Substitutions in a nanobody against a DRBM domain-containing protein

The target is a DRBM domain-containing protein from Acidobacteriota, with this sequence: MKPVDYSLERRELAGWPVTIETYKLDEVYHCTIANVDPGARIARADGATREEAEQQAIAKATRYLQQTRRFSTR

The starting binder is a nanobody, numbered sequentially along its chain: QVQLQESGGGLVQAGGSLRLSCAASGSTDSIRRRGWYRQAPGKEREFVAAIYWNGDTYYADSVKGRFTISRDNAKNTVYLQMNSLKPEDTAVYYCAVSLFDYPDWAYWGQGTQVTVSS

The two are predicted to dock like this:
Amino acid sequence: MKPVDYSLERRELAGWPVTIETYKLDEVYHCTIANVDPGARIARADGATREEAEQQAIAKATRYLQQTRRFSTR
Amino acid sequence: QVQLQESGGGLVQAGGSLRLSCAASGSTDSIRRRGWYRQAPGKEREFVAAIYWNGDTYYADSVKGRFTISRDNAKNTVYLQMNSLKPEDTAVYYCAVSLFDYPDWAYWGQGTQVTVSS
């Protein structure tokens, strides 16, 4: 299967470097946010539009990273 | 389903170089990204490098400037060129792939040992 409208961006969320990867399969946009180091998935969301998928995934990732930050020193 | 076969590990003196290979077979059209991780004894597995669908690459700070990830799409193979090796690079190196319909790392290789002597 081939994605359409593929994008990949490195950004900082809640003090952590992440990748924001978005693409369309069929009629659905998928956005996956991963921690660059160690490259593990933090959040995923789908949407009818790129903005919807990205906004939802960013909100989930931000919530998770803020919670992890409270309990993690490394 | 994807199968991964690593090769290229071995023993090398500090300052030396090695090139790791990871050949993928099976449903390789579904591969979204390819990566390398490593695990030293008594430590957690750590990210080394990744190459994404669009060809963009990312590296852990500890290897940046010394390691290069690349791919040969015709051979369904990803490589890790490791230069200026240090004893701290000693670990089992694992390749992994992610798929378009599964957000996490879906398949992992068996690992190849890299040992850097001082």

All structures and outcomes here are computed predictions, not measurements.

Is predicted binding to the target lower or higher after Y58E in the binder's CDR2?

Result: Much lower, and the starting design remains the current lead. Binder Y58 rests against target L8, R10, T19 and V36, whereas the glutamate candidate has no reliable placement. Target R10 might seem to invite an acid, but a charge is probably a poor fit for the rest of this partly nonpolar patch.

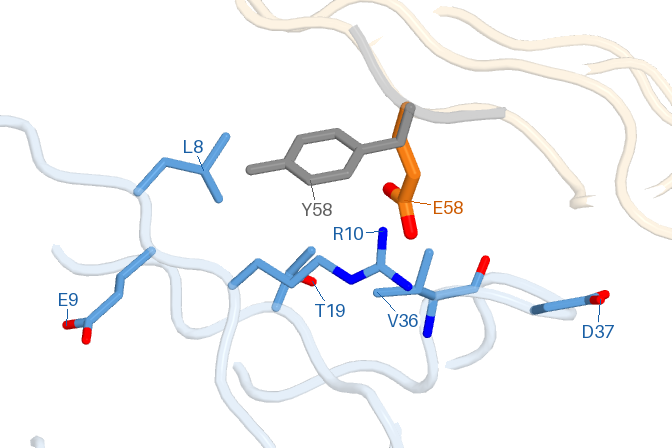
Y58E laid onto the earlier pose near target L8, R10, T19 and V36, with the old side chain gray, the new one orange and target residues blue. Each close-up shows one of several predicted models, with close polar atoms joined by dashes; the text goes by what most predictions agree on, which may be fewer bonds.

Does A106R in CDR3 favour or disfavour binding in the prediction?

Result: It favours binding, and this candidate becomes the current lead. Neither the alanine nor the arginine keeps a consistent contact with the target at this stage, so the contacts do not explain the gain.

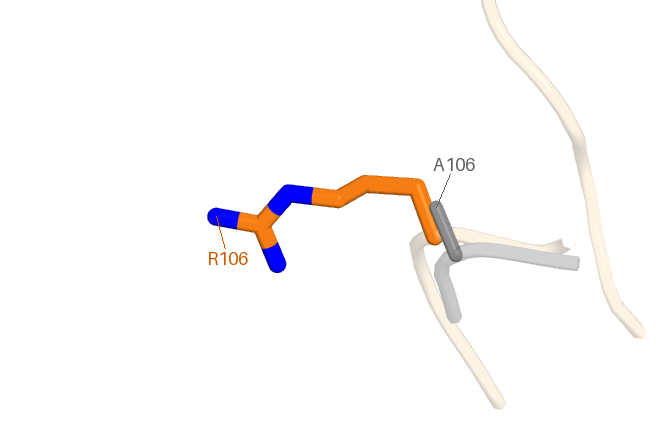
A106R, with no target residue close enough to be drawn.

Could R33F in CDR1, together with D101S in CDR3, give the binder a tighter hold on the target?

Result: Yes, a much tighter predicted hold, and both substitutions enter the current lead. Binder R33 only grazes target G39, while F33 lies against both P38 and G39. A flat, nonpolar ring plausibly suits this proline-glycine loop better than a charged chain. Position 101 just brushes target M1 before and after.

Nearby, binder Y37 trades its hydrogen bond to the target P38 backbone for one to D37, while binder R32 leaves target Y23 and sits close to the like-charged R44. Neither substitution can take the credit alone.

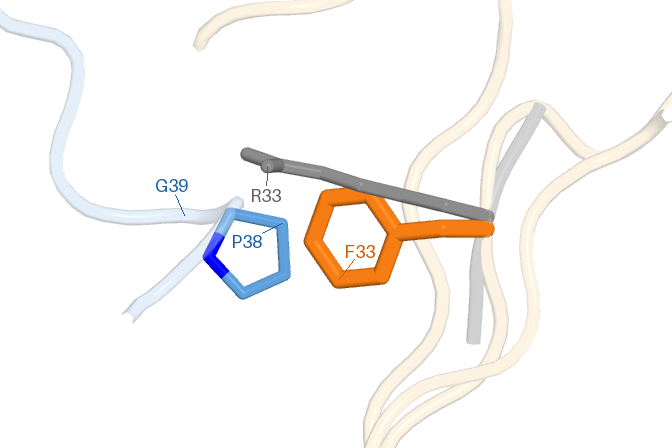
R33F beside target P38 and G39.

Is a candidate with S30D in CDR1 and Y52F in CDR2 worth synthesizing if the goal is tighter binding?

Result: No, it is predicted to bind worse, so the current lead stays. Binder S30 hydrogen-bonds to the backbone of target M1, which D30 scarcely reaches. F52 keeps the tyrosine's contacts with target L8, E21 and P38, but binder F47 and A50 lose touch with target V36 and P38, respectively. The missing hydrogen bond is a plausible cause, though the two substitutions cannot be separated.

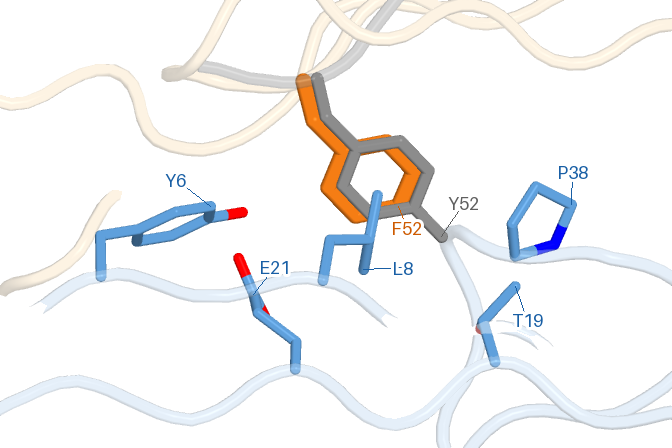
Y52F among target Y6, L8, T19, E21 and P38.

Is modelled binding lower or higher after Y52S and T57S, both in CDR2?

Result: Much lower, and the pair is dropped. Binder Y52 spans target L8, E21 and P38, while T57 has no lasting contact. With both serines, no dependable complex emerges. Losing the large ring is the likelier cause, since serine cannot cover the same surface, but T57S may contribute.

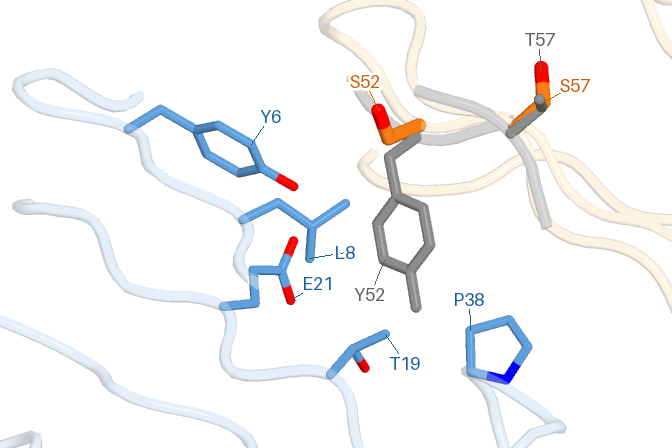
Y52S and T57S laid onto the earlier pose, with target L8, E21 and P38.

Is W53Y in CDR2 expected to favour or disfavour binding?

Result: It strongly disfavours binding, and the current lead keeps W53. The tryptophan sits against P3 and Y6 in the target's N-terminal loop, whereas tyrosine holds no stable contact. Being aromatic is apparently not enough here, and the broader double ring may be needed to meet both residues.

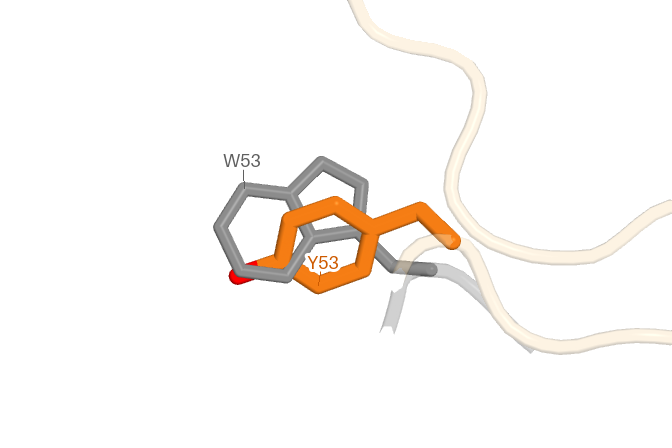
W53Y with the old binder laid onto the new pose and no target residue close enough to be drawn.

Could S101M in CDR3 tighten the binder's hold?

Result: No, the predicted hold stays similar, and S101 is retained. Serine only skims target M1, and the longer methionine settles against it. A chain end is often mobile, which may be why this added nonpolar contact brings no clear benefit.

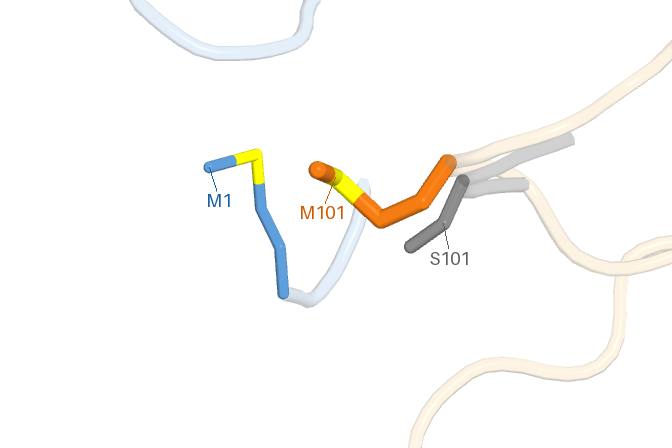
S101M beside target M1.

Is a candidate combining S30A in CDR1 with P103Y in CDR3 worth making for tighter binding?

Result: No, it is expected to bind far worse and is set aside. In the current lead, binder S30 bonds to the target M1 backbone and P103 leans on target R44. The candidate's position on the target is uncertain. Alanine removes a hydrogen-bonding hydroxyl, while tyrosine adds bulk and removes proline's restraint on the loop, so either could be responsible.

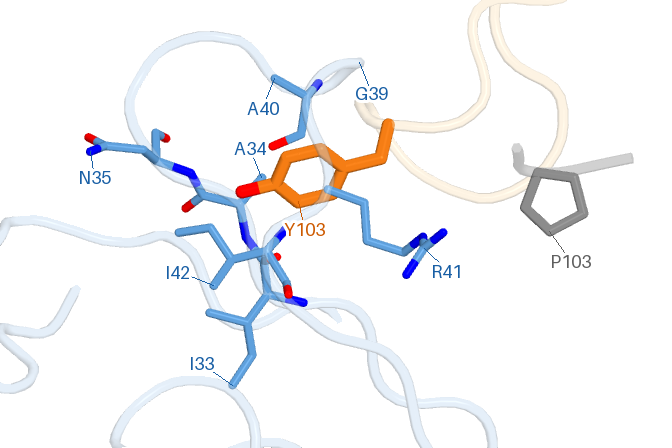
P103Y laid onto the earlier pose near target N35, G39, A40 and R41.

Is computed binding lower or higher after D104Y in CDR3?

Result: Much lower, so D104 stays. The aspartate forms salt bridges with target R41 and R44. Tyrosine lies against R41 and hydrogen-bonds to it, and binder Y52 gains a hydrogen bond to target T19, but both salt bridges disappear. Neutral contacts seem a poor exchange for a negative charge beside two arginines.

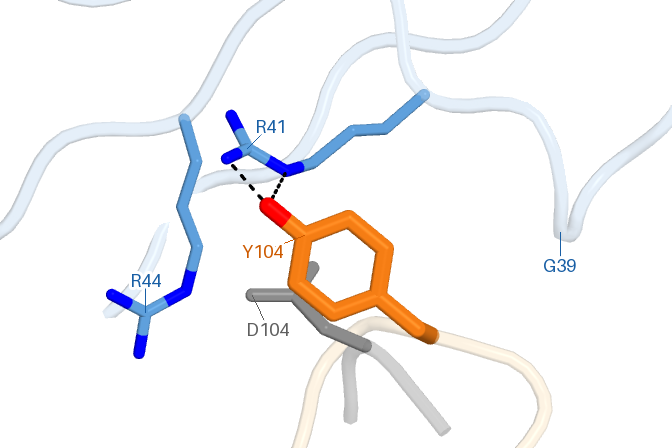
D104Y near target G39, R41 and R44.

Does the prediction show F100M in CDR3 favouring or disfavouring binding?

Result: It disfavours binding by a wide margin and is not kept. Binder F100 nestles against target P3, Y6 and Y23, and with methionine no convincing pose is found. Both side chains are nonpolar, which suggests that this cluster of target rings prefers the shape and rigidity of another ring.

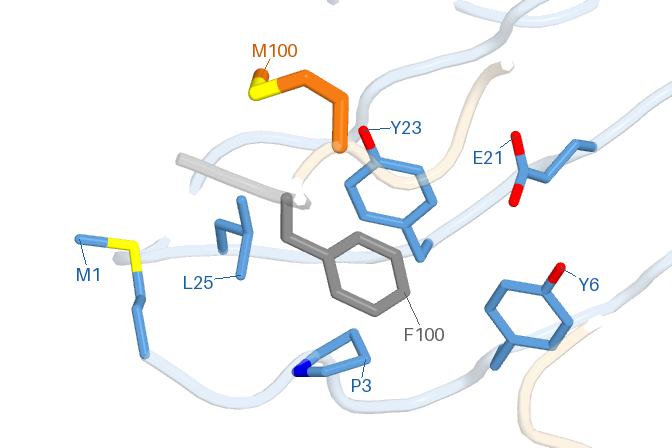
F100M laid onto the earlier pose among target P3, Y6, Y23 and L25.

Could Y58Q in CDR2 give the binder a firmer hold?

Result: Yes, the predicted hold is tighter, and this candidate becomes the current lead. Binder Y58 by now contacts target R10 and T19, whereas Q58 rests on V36. Binder R32 gains a hydrogen bond to the target P38 backbone and is no longer close to the like-charged R44. Contacts from binder Y52 to target E21 and from binder P103 to target R44 are lost.

A slimmer, neutral side chain may let the interface settle more comfortably. Glutamate is almost the same shape and fared badly in the starting design, which points to charge as its problem.

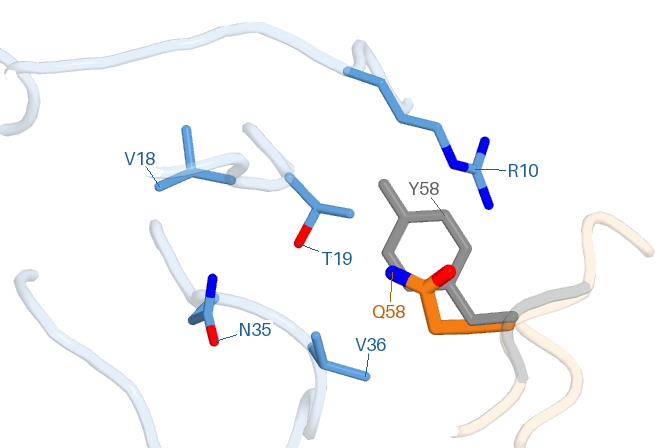
Y58Q near target R10, T19, N35 and V36.

Is the R32T candidate, altered in CDR1, worth synthesizing for tighter binding?

Result: No, its predicted binding is far worse, and R32 remains. The arginine lies along target E21, forms a salt bridge with it and hydrogen-bonds to the target P38 backbone. The threonine candidate cannot be placed with any certainty. A short, neutral side chain probably lacks both the reach and the charge to link that strand and loop.

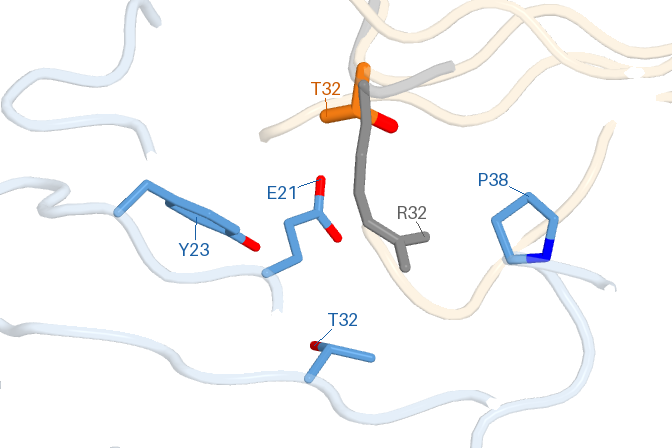
R32T laid onto the earlier pose near target E21, Y23, T32 and P38.

Is predicted binding lower or higher after T57Q in CDR2 together with P103E in CDR3?

Result: Much lower, and neither is carried forward. In the current lead, the backbone of binder T57 hydrogen-bonds to target R10, and P103 lightly touches target Y23 and R44. The candidate has no well-defined binding position. Both candidates that replace P103 fare badly, hinting that proline shapes CDR3, but each also carries a second substitution.

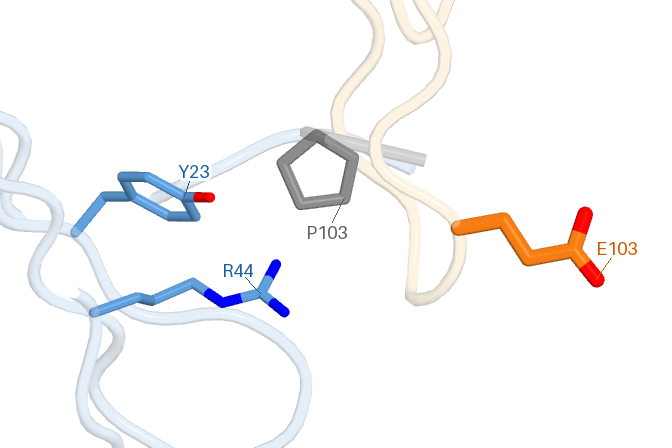
P103E laid onto the earlier pose beside target Y23 and R44.

Should R106E in CDR3 be expected to favour or disfavour binding?

Result: It strongly disfavours binding, so the current lead keeps R106. This arginine now forms a salt bridge with target D37, rests on G39 and hydrogen-bonds to the G39 backbone. Glutamate yields no trustworthy pose. It would likely repel D37 and cannot donate that hydrogen bond. A preference for positive charge also fits the earlier gain over alanine, although these contacts were not evident then.

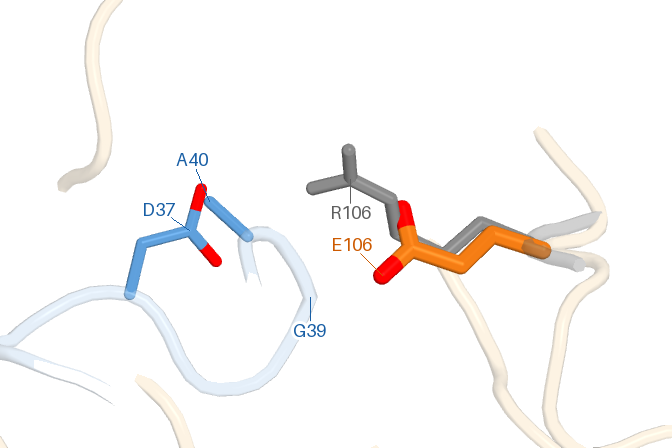
R106E laid onto the earlier pose near target D37, G39 and A40.

Could N54L in CDR2 strengthen the hold on the target?

Result: No, the modelled hold is about the same, and N54 stays. Asparagine and leucine both sit against target Y6. Binder Q58 gains a hydrogen bond to the target V36 backbone and binder F100 reaches target L25, while binder W53 loses target K2. Position 54 seems to accept either a polar or a nonpolar side chain of this size.

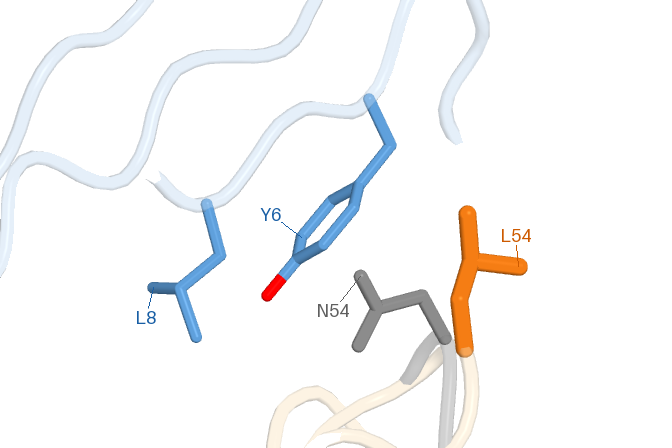
N54L beside target Y6 and L8.

Is a candidate with Q58F in CDR2 worth making if tighter binding is the aim?

Result: No, it is predicted to bind far worse, and Q58 is retained. Glutamine contacts target V36, whereas phenylalanine spreads across L8, R10, T19 and P38. Binder Y52 also regains target E21, and binder P103 regains target R44. These added contacts do not explain the loss. They resemble the arrangement with Y58, however, so a ring here may steer the binder into a less favourable fit.

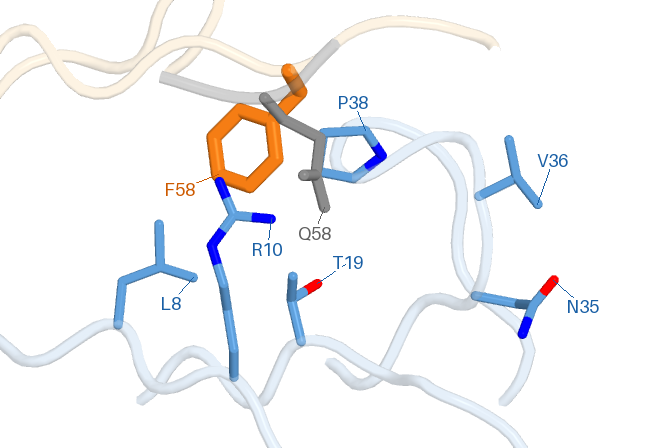
Q58F among target L8, R10, T19, V36 and P38.

Is computed binding lower or higher after S30K in CDR1?

Result: Lower, so S30 stays. Lysine gives up serine's hydrogen bond to the target M1 backbone and makes only glancing contact there. Binder W53 also loses target K2, while binder P103 picks up target R44. This substitution tests position 30 alone, and together with the aspartate and alanine candidates it suggests that a small hydroxyl side chain is useful here.

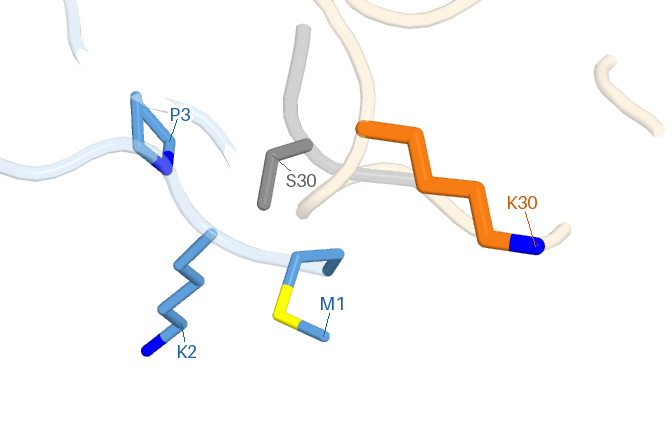
S30K near target M1, K2 and P3.

Does D29E in CDR1 favour or disfavour predicted binding?

Result: It does neither, and the current lead is unchanged. Aspartate just brushes target M1, and the longer glutamate brushes M1 and K2 without forming a salt bridge. The charge is conserved and the contact stays marginal, which probably explains the lack of effect.

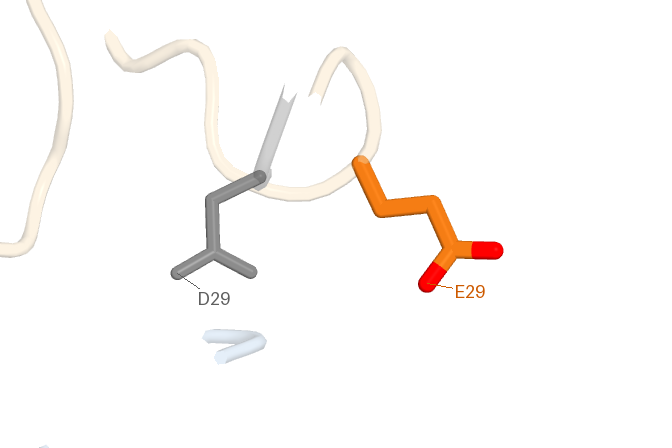
D29E with the old binder laid onto the new pose and no target residue close enough to be drawn.

Could A50G in CDR2 give the binder a tighter hold?

Result: No, the predicted hold is looser, and A50 is kept. Alanine's methyl group rests on target P38, a contact that glycine cannot sustain. Binder W53 loses target K2, while binder Y52 picks up target T19 and E21 and binder S30 moves against target M1. These gains apparently fail to make up for a small gap beside the proline or a more flexible backbone.

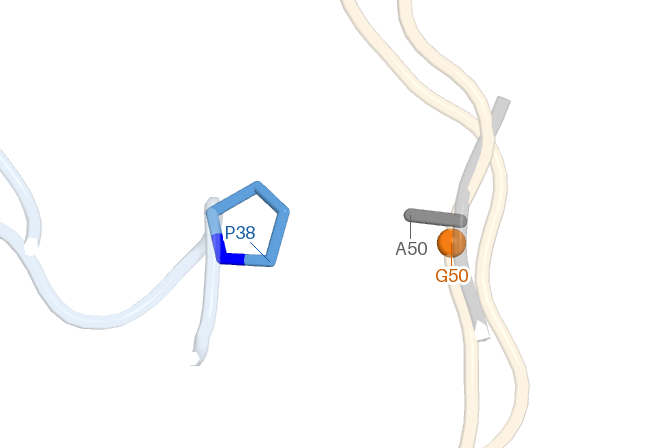
A50G beside target P38.

The best design overall carries R33F, Y58Q, D101S and A106R. It has a confidently modelled interface and is predicted to bind far better than the start.

Its sequence is: QVQLQESGGGLVQAGGSLRLSCAASGSTDSIRFRGWYRQAPGKEREFVAAIYWNGDTQYADSVKGRFTISRDNAKNTVYLQMNSLKPEDTAVYYCAVSLFSYPDWRYWGQGTQVTVSS

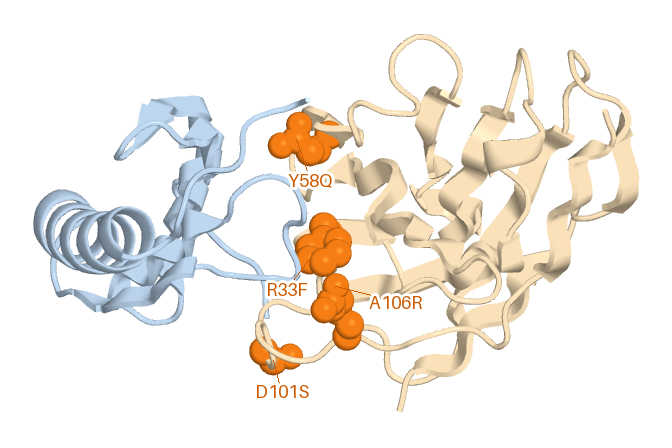
The whole final complex, with the target pale blue, the binder pale orange and the side chains that differ from the start as orange spheres.

The predictions favour a binder that encloses the target's V36 to G39 loop. Binder F33, F47, A50 and Y52 supply nonpolar surface around target P38, and binder Y37 hydrogen-bonds to target D37. At the target's N-terminal end, they favour binder W53 against P3 and Y6, binder F100 against P3, Y6 and Y23, and binder S30 bonding to the M1 backbone. They also favour matched charges: binder R32 for target E21, binder R106 for target D37, and binder D104 for target R41 and R44. At binder position 58, neutral glutamine does best among the residues tried.

The predictions argue against removing or reversing those charges, replacing the rings at binder positions 53 and 100, stripping the methyl group from position 50, or putting an acid or a ring at position 58. Replacing P103 or shrinking Y52 looks risky, though neither is tested alone. Binder positions 29, 54 and 101 tolerate the single substitutions tried, with no predicted gain.